A tryptophan on a loop marks the binding site of the target, a DUF7079 domain-containing protein from Gammaproteobacteria. Beside it lie an acidic loop and a helical surface bearing glutamates, a tyrosine and an arginine. A 72-residue minibinder was designed against this site. All structures and binding outcomes described here were computed, and none was measured.

Target sequence: MPPVDEWRVALWRALSELFLDTEPDTLTFDYVARVVLESGYRPEQVRQVLWAELYPVLAANLASVAGEWAGWSDAWLLEHIRPASEPARQGGHGSTAREIRRCWAEIAARLPTGFS

Starting binder sequence: SRKEELEKAYKILEEAEEIIFEKLKEYKALAEELAKKGKKMSERDSKEFKELKKLFRSVRGLKRLISEKLKQ

The two are predicted to dock like this:
Amino acid sequence: MPPVDEWRVALWRALSELFLDTEPDTLTFDYVARVVLESGYRPEQVRQVLWAELYPVLAANLASVAGEWAGWSDAWLLEHIRPASEPARQGGHGSTAREIRRCWAEIAARLPTGFS
Amino acid sequence: SRKEELEKAYKILEEAEEIIFEKLKEYKALAEELAKKGKKMSERDSKEFKELKKLFRSVRGLKRLISEKLKQ
């Protein structure tokens, strides 16, 4: 049967949109914010998913010459993404991390106080 | 009916998505072939590739919105 973390997979699917080889748009930010809210995850848990789980695996796609633009399947995510056992650290350095922080700010603006 | 209208809109977006996706595969193949030769895409092709990827994301986002409405 699928994993006990169905909302974690939903968060992986939604947040992975930030790592596609395209510029995210308003529809992307609206979608991600909706999934975050529906998940019931606390702000620190969502930051952990973004920065501790997805970023280490997917950040390289943003540096790729012709990276993935169509997305990753749930099966792929389950195979390659690992739930973090430690609190999220601040993400990496440089332009990739700055872009992810910019995108996160857009999403957080659509969410209750505390998600920034 | 509203359901029929939404399903029709979704199908139209699927067709558009397929057309854009096929063109993106051509640009991806071009980028990869040029990279093997140590070359870059022209500025024109690079800009078109970027714009088509943006259009693809938008179409997919609209499909997602329609799909969500069909579940309501």

In the starting model, the binder's first helix met the target's W69 loop. Its second helix ran past that loop, the acidic stretch from D21 to D25, and the target's helical residues E17, Y31 and R34. Every mutation was made in the binder, and each mutant was built from and compared with the reference, the best design up to that point.

The first mutant combined L24F and K25W in the first helix, where L24 had packed against the target's W69 and K25 had only grazed it. The pair was predicted to impair binding, and the mutant could not be placed reliably on the target. Two large rings may have crowded the tryptophan, although their effects could not be separated.

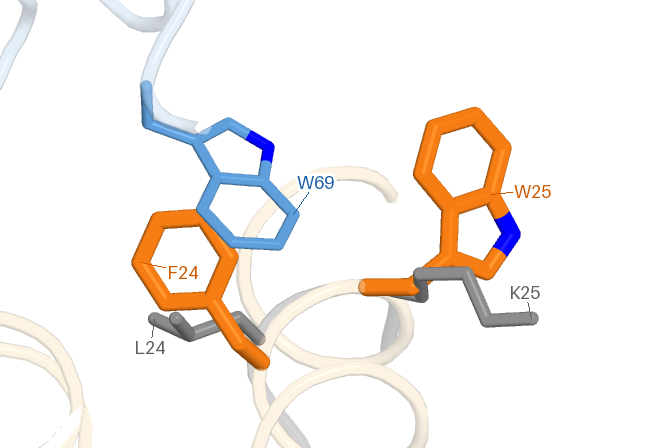
L24F and K25W near the target's W69, with old side chains in gray, new ones in orange and target residues in blue. In every panel, a dashed line is a polar contact in that particular model; the discussion ignores those that don't recur across predictions.

E7K was paired with R64F. E7 had no lasting contact with the target, whereas R64, in the second helix, formed a salt bridge with the target's E17 and lay against its Y31. This mutant scored below the reference and had no dependable binding pose. Phenylalanine offers a carboxylate no polar partner, which may have mattered, but a contribution from E7K could not be excluded.

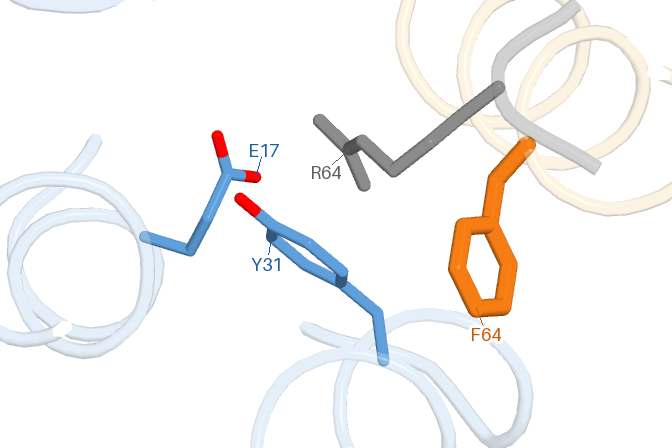
R64F with the target's E17 and Y31.

R60Y replaced another arginine that paired with the target's E17, one that also hydrogen-bonded to the backbone of the target's A70. The result was a poorer predicted binder. Its position on the target was uncertain, so the cause could only be inferred: a broad, rigid ring may have fitted badly where a flexible chain had been.

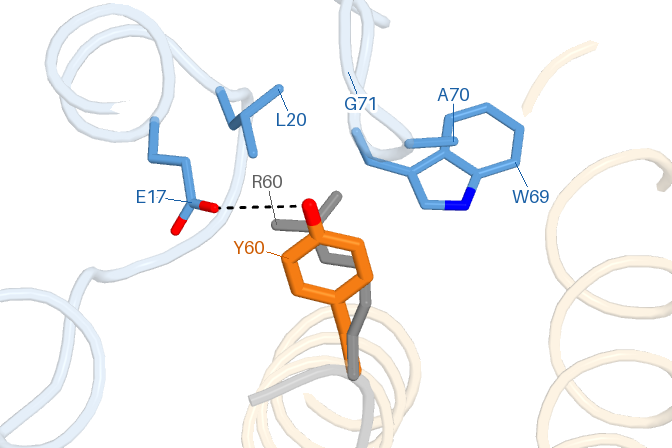
R60Y amid the target's E17, L20, W69, A70 and G71.

R57E and R64L were introduced together. R57 had reached deep into the acidic region, forming a salt bridge with the target's E17, hydrogen-bonding to T22, T28 and the backbone of E17 and E23, and packing along the loop. R64 had its contacts with the target's E17 and Y31. The modelled interface deteriorated sharply, and no convincing arrangement emerged. Removing two positive charges while adding a negative one probably suited this acidic surface poorly.

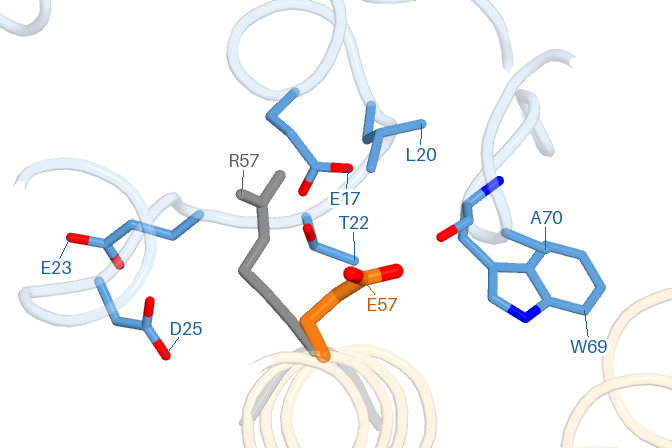
R57E, laid onto the reference's pose, with the target's E17, L20, T22, E23, D25, W69 and A70.

Near the end of the second helix, E68W replaced a glutamate that formed a salt bridge with the target's R34. The mutation was predicted to improve binding, and this mutant became the reference. The tryptophan packed against R34 and hydrogen-bonded to the target's E38. Elsewhere, the binder's R57 gained a hydrogen bond to the target's T22 backbone, while the binder's K28 lost one to the A66 backbone. An aromatic face can lie favorably along an arginine, and such packing may have been worth more than an exposed ion pair.

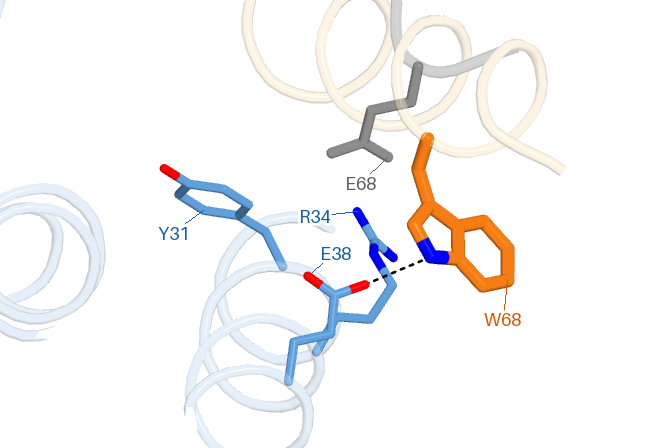
E68W beside the target's Y31, R34 and E38.

R64W changed only the arginine that packed on the target's E17 and Y31 and paired with the charge of E17. It scored below the reference. The indole still packed on both residues, and the binder's W68 now reached Y31, but the salt bridge was gone. In this setting, the added packing apparently did not repay the lost polar contact.

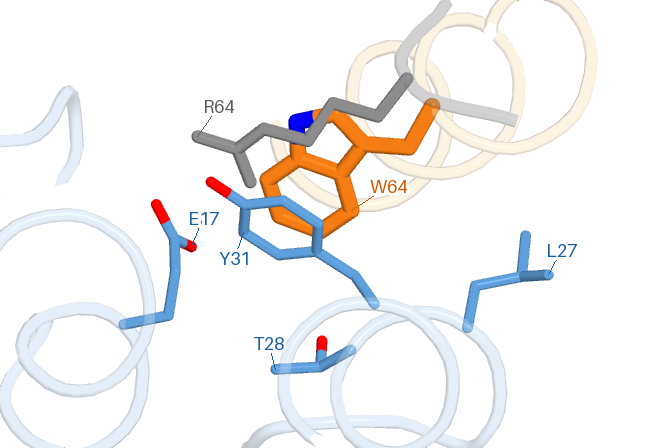
R64W with the target's E17, L27, T28 and Y31.

L24G removed the leucine side chain that rested on the target's W69. The modelled interface improved greatly, and L24G joined E68W in the reference. Glycine hardly met W69, but the binder's F49 now packed against it. The binder's R57 also packed on the target's T22 and D25, though it lost a hydrogen bond to T22. Glycine usually costs a helix some stability, but here the vacated space probably let the tryptophan settle between the two helices.

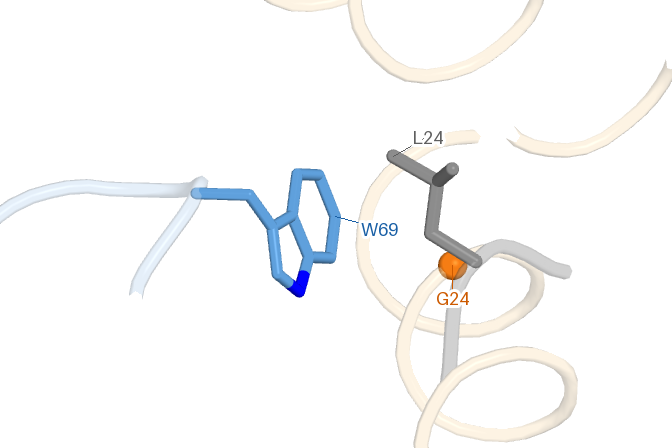
L24G next to the target's W69.

K25Q altered the neighboring lysine, which only brushed the target's W69. It was predicted to be harmless but no help, and was not kept. The glutamine packed on W69 and hydrogen-bonded to it, showing that a new contact need not bring a predicted gain.

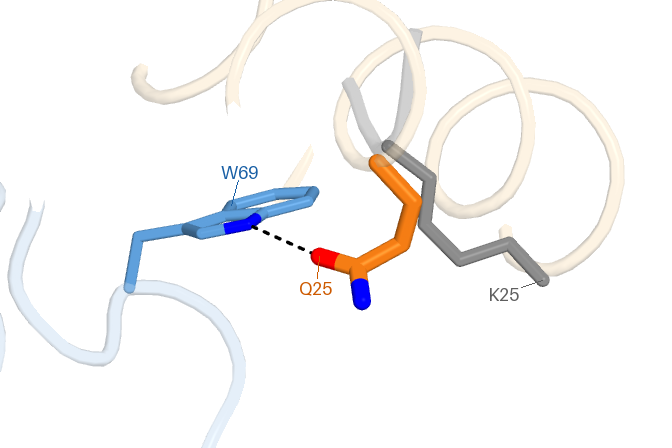
K25Q and the target's W69.

R60I removed the arginine's salt bridge to the target's E17 and its hydrogen bond to the A70 backbone. This mutant scored level with the reference, which was retained. Isoleucine made no persistent contact. The binder's K50 gained a salt bridge to the target's E23, while hydrogen bonds from binder S58 to target D25 and from binder W68 to target E38 disappeared. The arginine thus seemed dispensable, suggesting that tyrosine's bulk had been the earlier difficulty, although the reference had since changed.

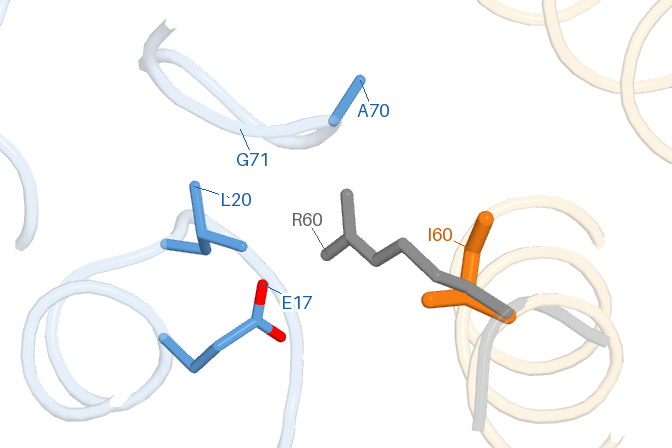
R60I among the target's E17, L20, A70 and G71.

L65F enlarged a leucine that lay just within reach of the target's R34. Predicted binding was essentially unchanged, and the mutation was set aside. The phenylalanine made equally little contact, probably because this position sat at the rim of the site.

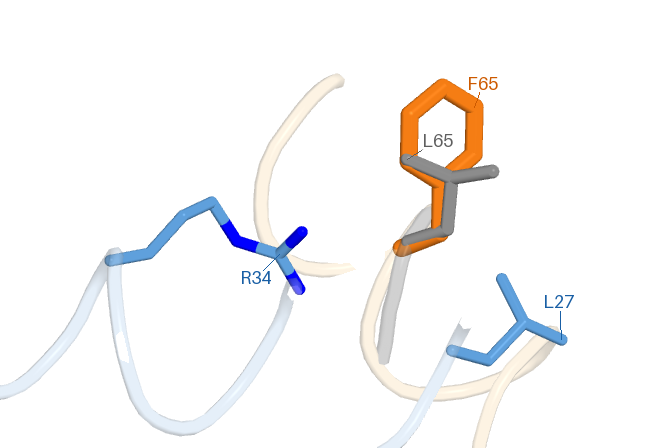
L65F near the target's L27 and R34.

F49H and F56I changed two phenylalanines in the second helix. Both packed on the target's W69, and F56 also covered its A70. The mutant was a far poorer predicted binder. H49 scarcely reached W69, I56 kept W69 but lost A70, and the binder's S58 lost its hydrogen bond to the target's D25. A looser enclosure around the tryptophan was the likely cause, though neither mutation could be blamed alone.

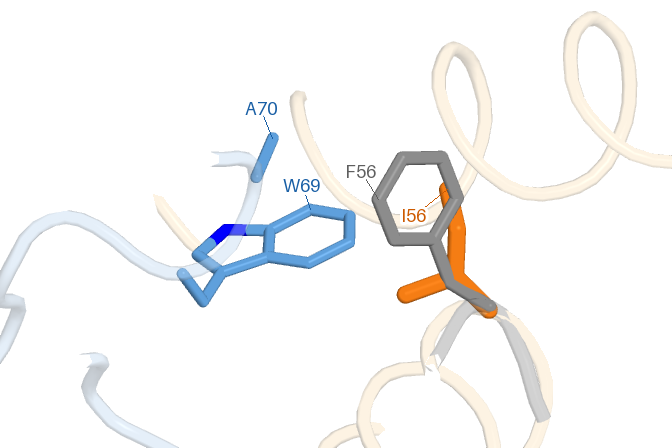
F56I with the target's W69 and A70.

W68F shrank the ring that packed on the target's R34 and hydrogen-bonded to its E38. The change was predicted to be neutral, so tryptophan stayed. Phenylalanine kept the packing without the hydrogen bond, which suggested that the aromatic face against R34 was the useful feature.

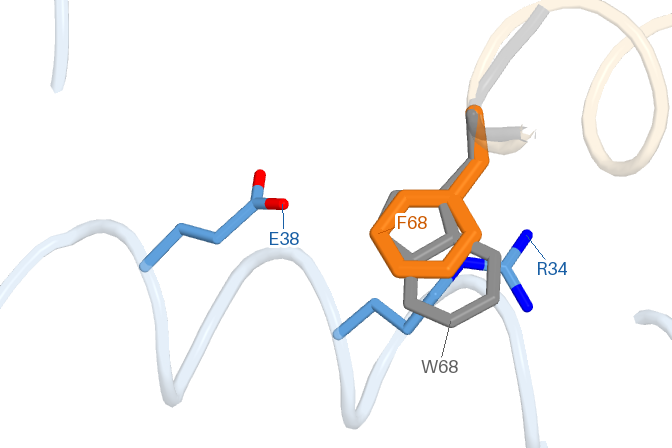
W68F beside the target's R34 and E38.

K53D reversed the charge of a lysine that formed a salt bridge with the target's D21, hydrogen-bonded to its backbone and packed on the target's T22 and W69. This single mutation was predicted to be very harmful. Aspartate retained the packing but lost both polar links to D21. Placing one carboxylate near another probably added repulsion to that loss.

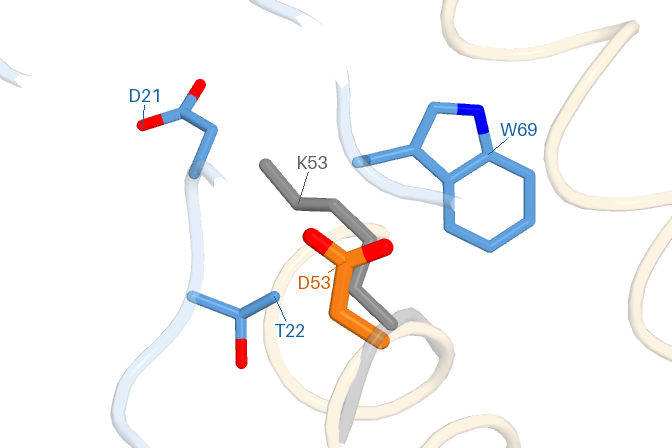
K53D with the target's D21, T22 and W69.

F21Y added a hydroxyl to a first-helix ring that packed on the target's W69 and A70. The modelled interface neither improved nor deteriorated, and phenylalanine was kept. Tyrosine made the same contacts, and its hydroxyl found no partner on the target.

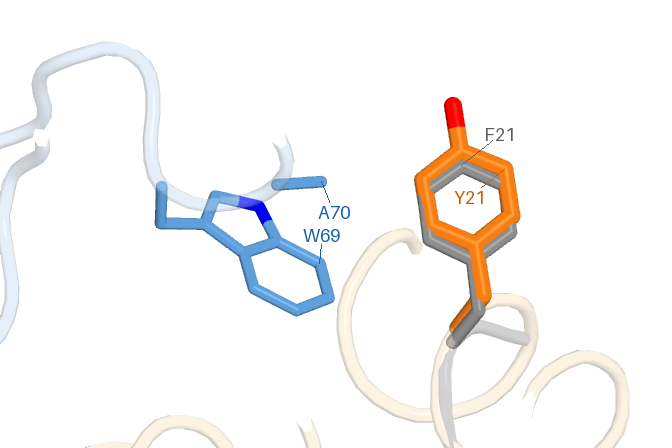
F21Y against the target's W69 and A70.

F21L replaced the same ring, with its contacts to the target's W69 and A70, by an aliphatic side chain. It scored about the same as the reference and was not adopted. Leucine touched W69 but not A70, so an aromatic ring appeared unnecessary here.

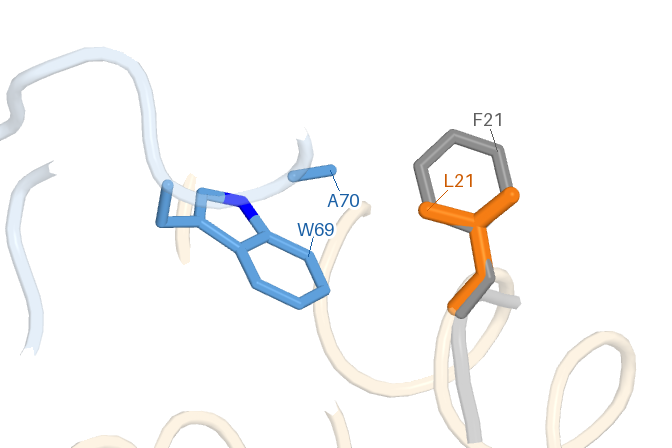
F21L with the target's W69 and A70.

F21K put a charged side chain in place of that phenylalanine beside the target's W69 and A70. This too was predicted to be harmless, and the reference stood. Lysine packed on A70 alone. Although position 21 lay in the interface, it seemed to demand no particular chemistry.

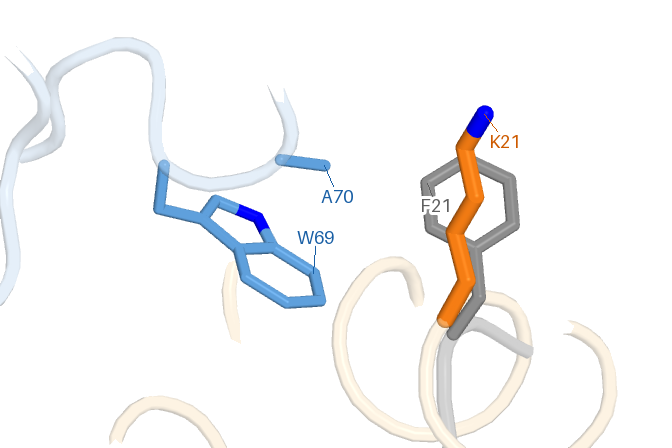
F21K by the target's W69 and A70.

K28H was combined with R64W. K28 had packed on the target's A66 and W69, and R64 had engaged the target's E17 and Y31. The mutant was a comparable predicted binder and was not carried forward. H28 kept the packing and added hydrogen bonds to the target's backbone at A66 and G67. W64 packed without a salt bridge and the binder's W68 reached Y31, while binder S58 and W68 lost their hydrogen bonds to the target. Histidine may have offset a cost of R64W, or that cost may have faded once L24G was present.

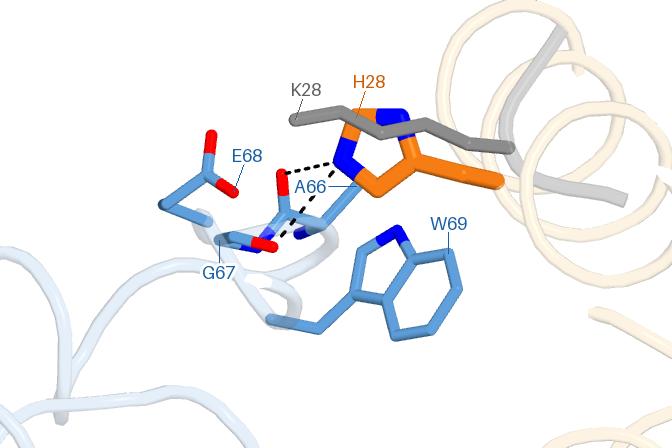
K28H along the target's A66, G67, E68 and W69.

F56H and S58K came together. F56 had packed on the target's W69 and A70, and S58 had hydrogen-bonded to its D25. Predicted binding hardly moved, and neither mutation was retained. H56 preserved both packing contacts and hydrogen-bonded to W69, whereas K58 only skimmed the target's D25 and L27. The binder's K28 and R60 gained contacts with the target's A66 and A70, respectively. Histidine's flat ring may have substituted for phenylalanine in a way that isoleucine had not.

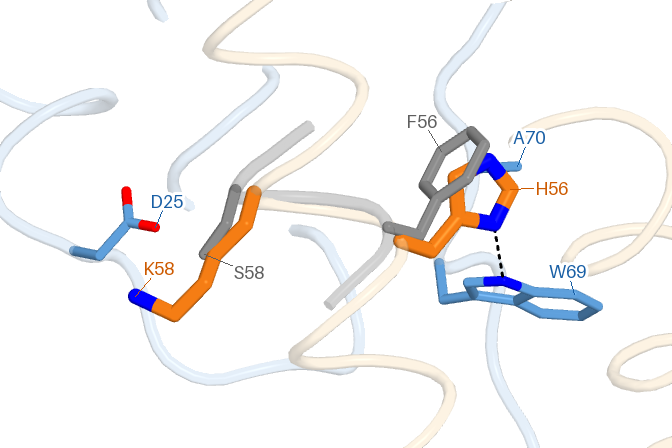
F56H and S58K with the target's D25, W69 and A70.

R57N and R64H replaced two arginines that formed salt bridges with the target's E17. R57 also hydrogen-bonded to the target's E17 and E23 backbone and packed along T22 to D25, while R64 lay on the target's Y31. The mutant scored above the reference and replaced it. N57 packed on the target's T22 and hydrogen-bonded to T28 and the E23 backbone. H64 hydrogen-bonded to the target's E17 and still packed on Y31. The binder's K50 and K54 now engaged the target's E23, and the backbone of binder K53 bonded to T22, although binder W68 lost its hydrogen bond to E38. Shorter polar side chains may have let the helix sit closer to the acidic loop, but the gain could be credited only to the pair.

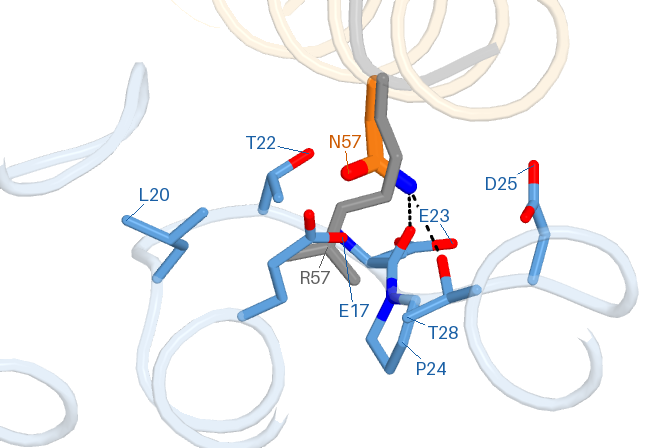
R57N with the target's E17, L20, T22, E23, P24, D25 and T28.

The best design overall therefore carried L24G, R57N, R64H and E68W. It was a far better predicted binder than the starting design, and its interface was modelled with confidence.

Final binder sequence: SRKEELEKAYKILEEAEEIIFEKGKEYKALAEELAKKGKKMSERDSKEFKELKKLFNSVRGLKHLISWKLKQ

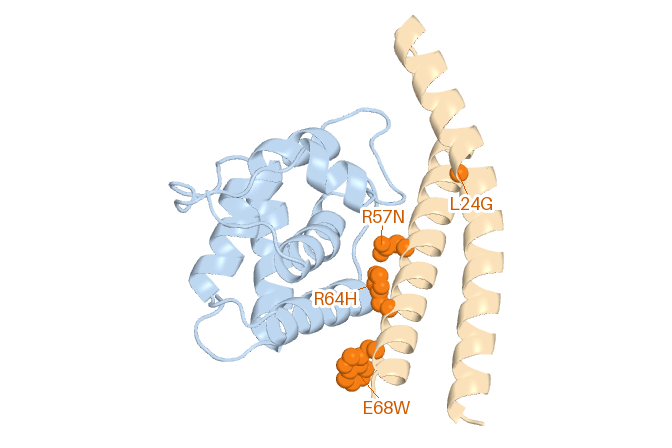
The final complex, with the target in pale blue, the binder in pale orange and side chains that differ from the start as orange spheres.

For this target, the predictions favored giving W69 both room and an aromatic surround: glycine at binder position 24, phenylalanine at 49 and a flat ring at 56. Along the acidic loop, they favored lysine at binder position 53 opposite the target's D21, with lysines at 50 and 54 meeting its E23. Asparagine at binder position 57 together with histidine at 64 supplied hydrogen bonds to the loop and to the target's T28 and E17, and an aromatic ring at binder position 68 suited the target's R34. Binder positions 21, 25, 58 and 65 tolerated the changes tried, and 60 accepted isoleucine. The predictions disfavored large rings at 24 and 25 together, tyrosine at 60, and replacing both phenylalanines at 49 and 56. No large hydrophobic residue at 64 appeared in an improved mutant, and both mutants that placed a carboxylate against the acidic loop, at 53 or 57, were far poorer predicted binders.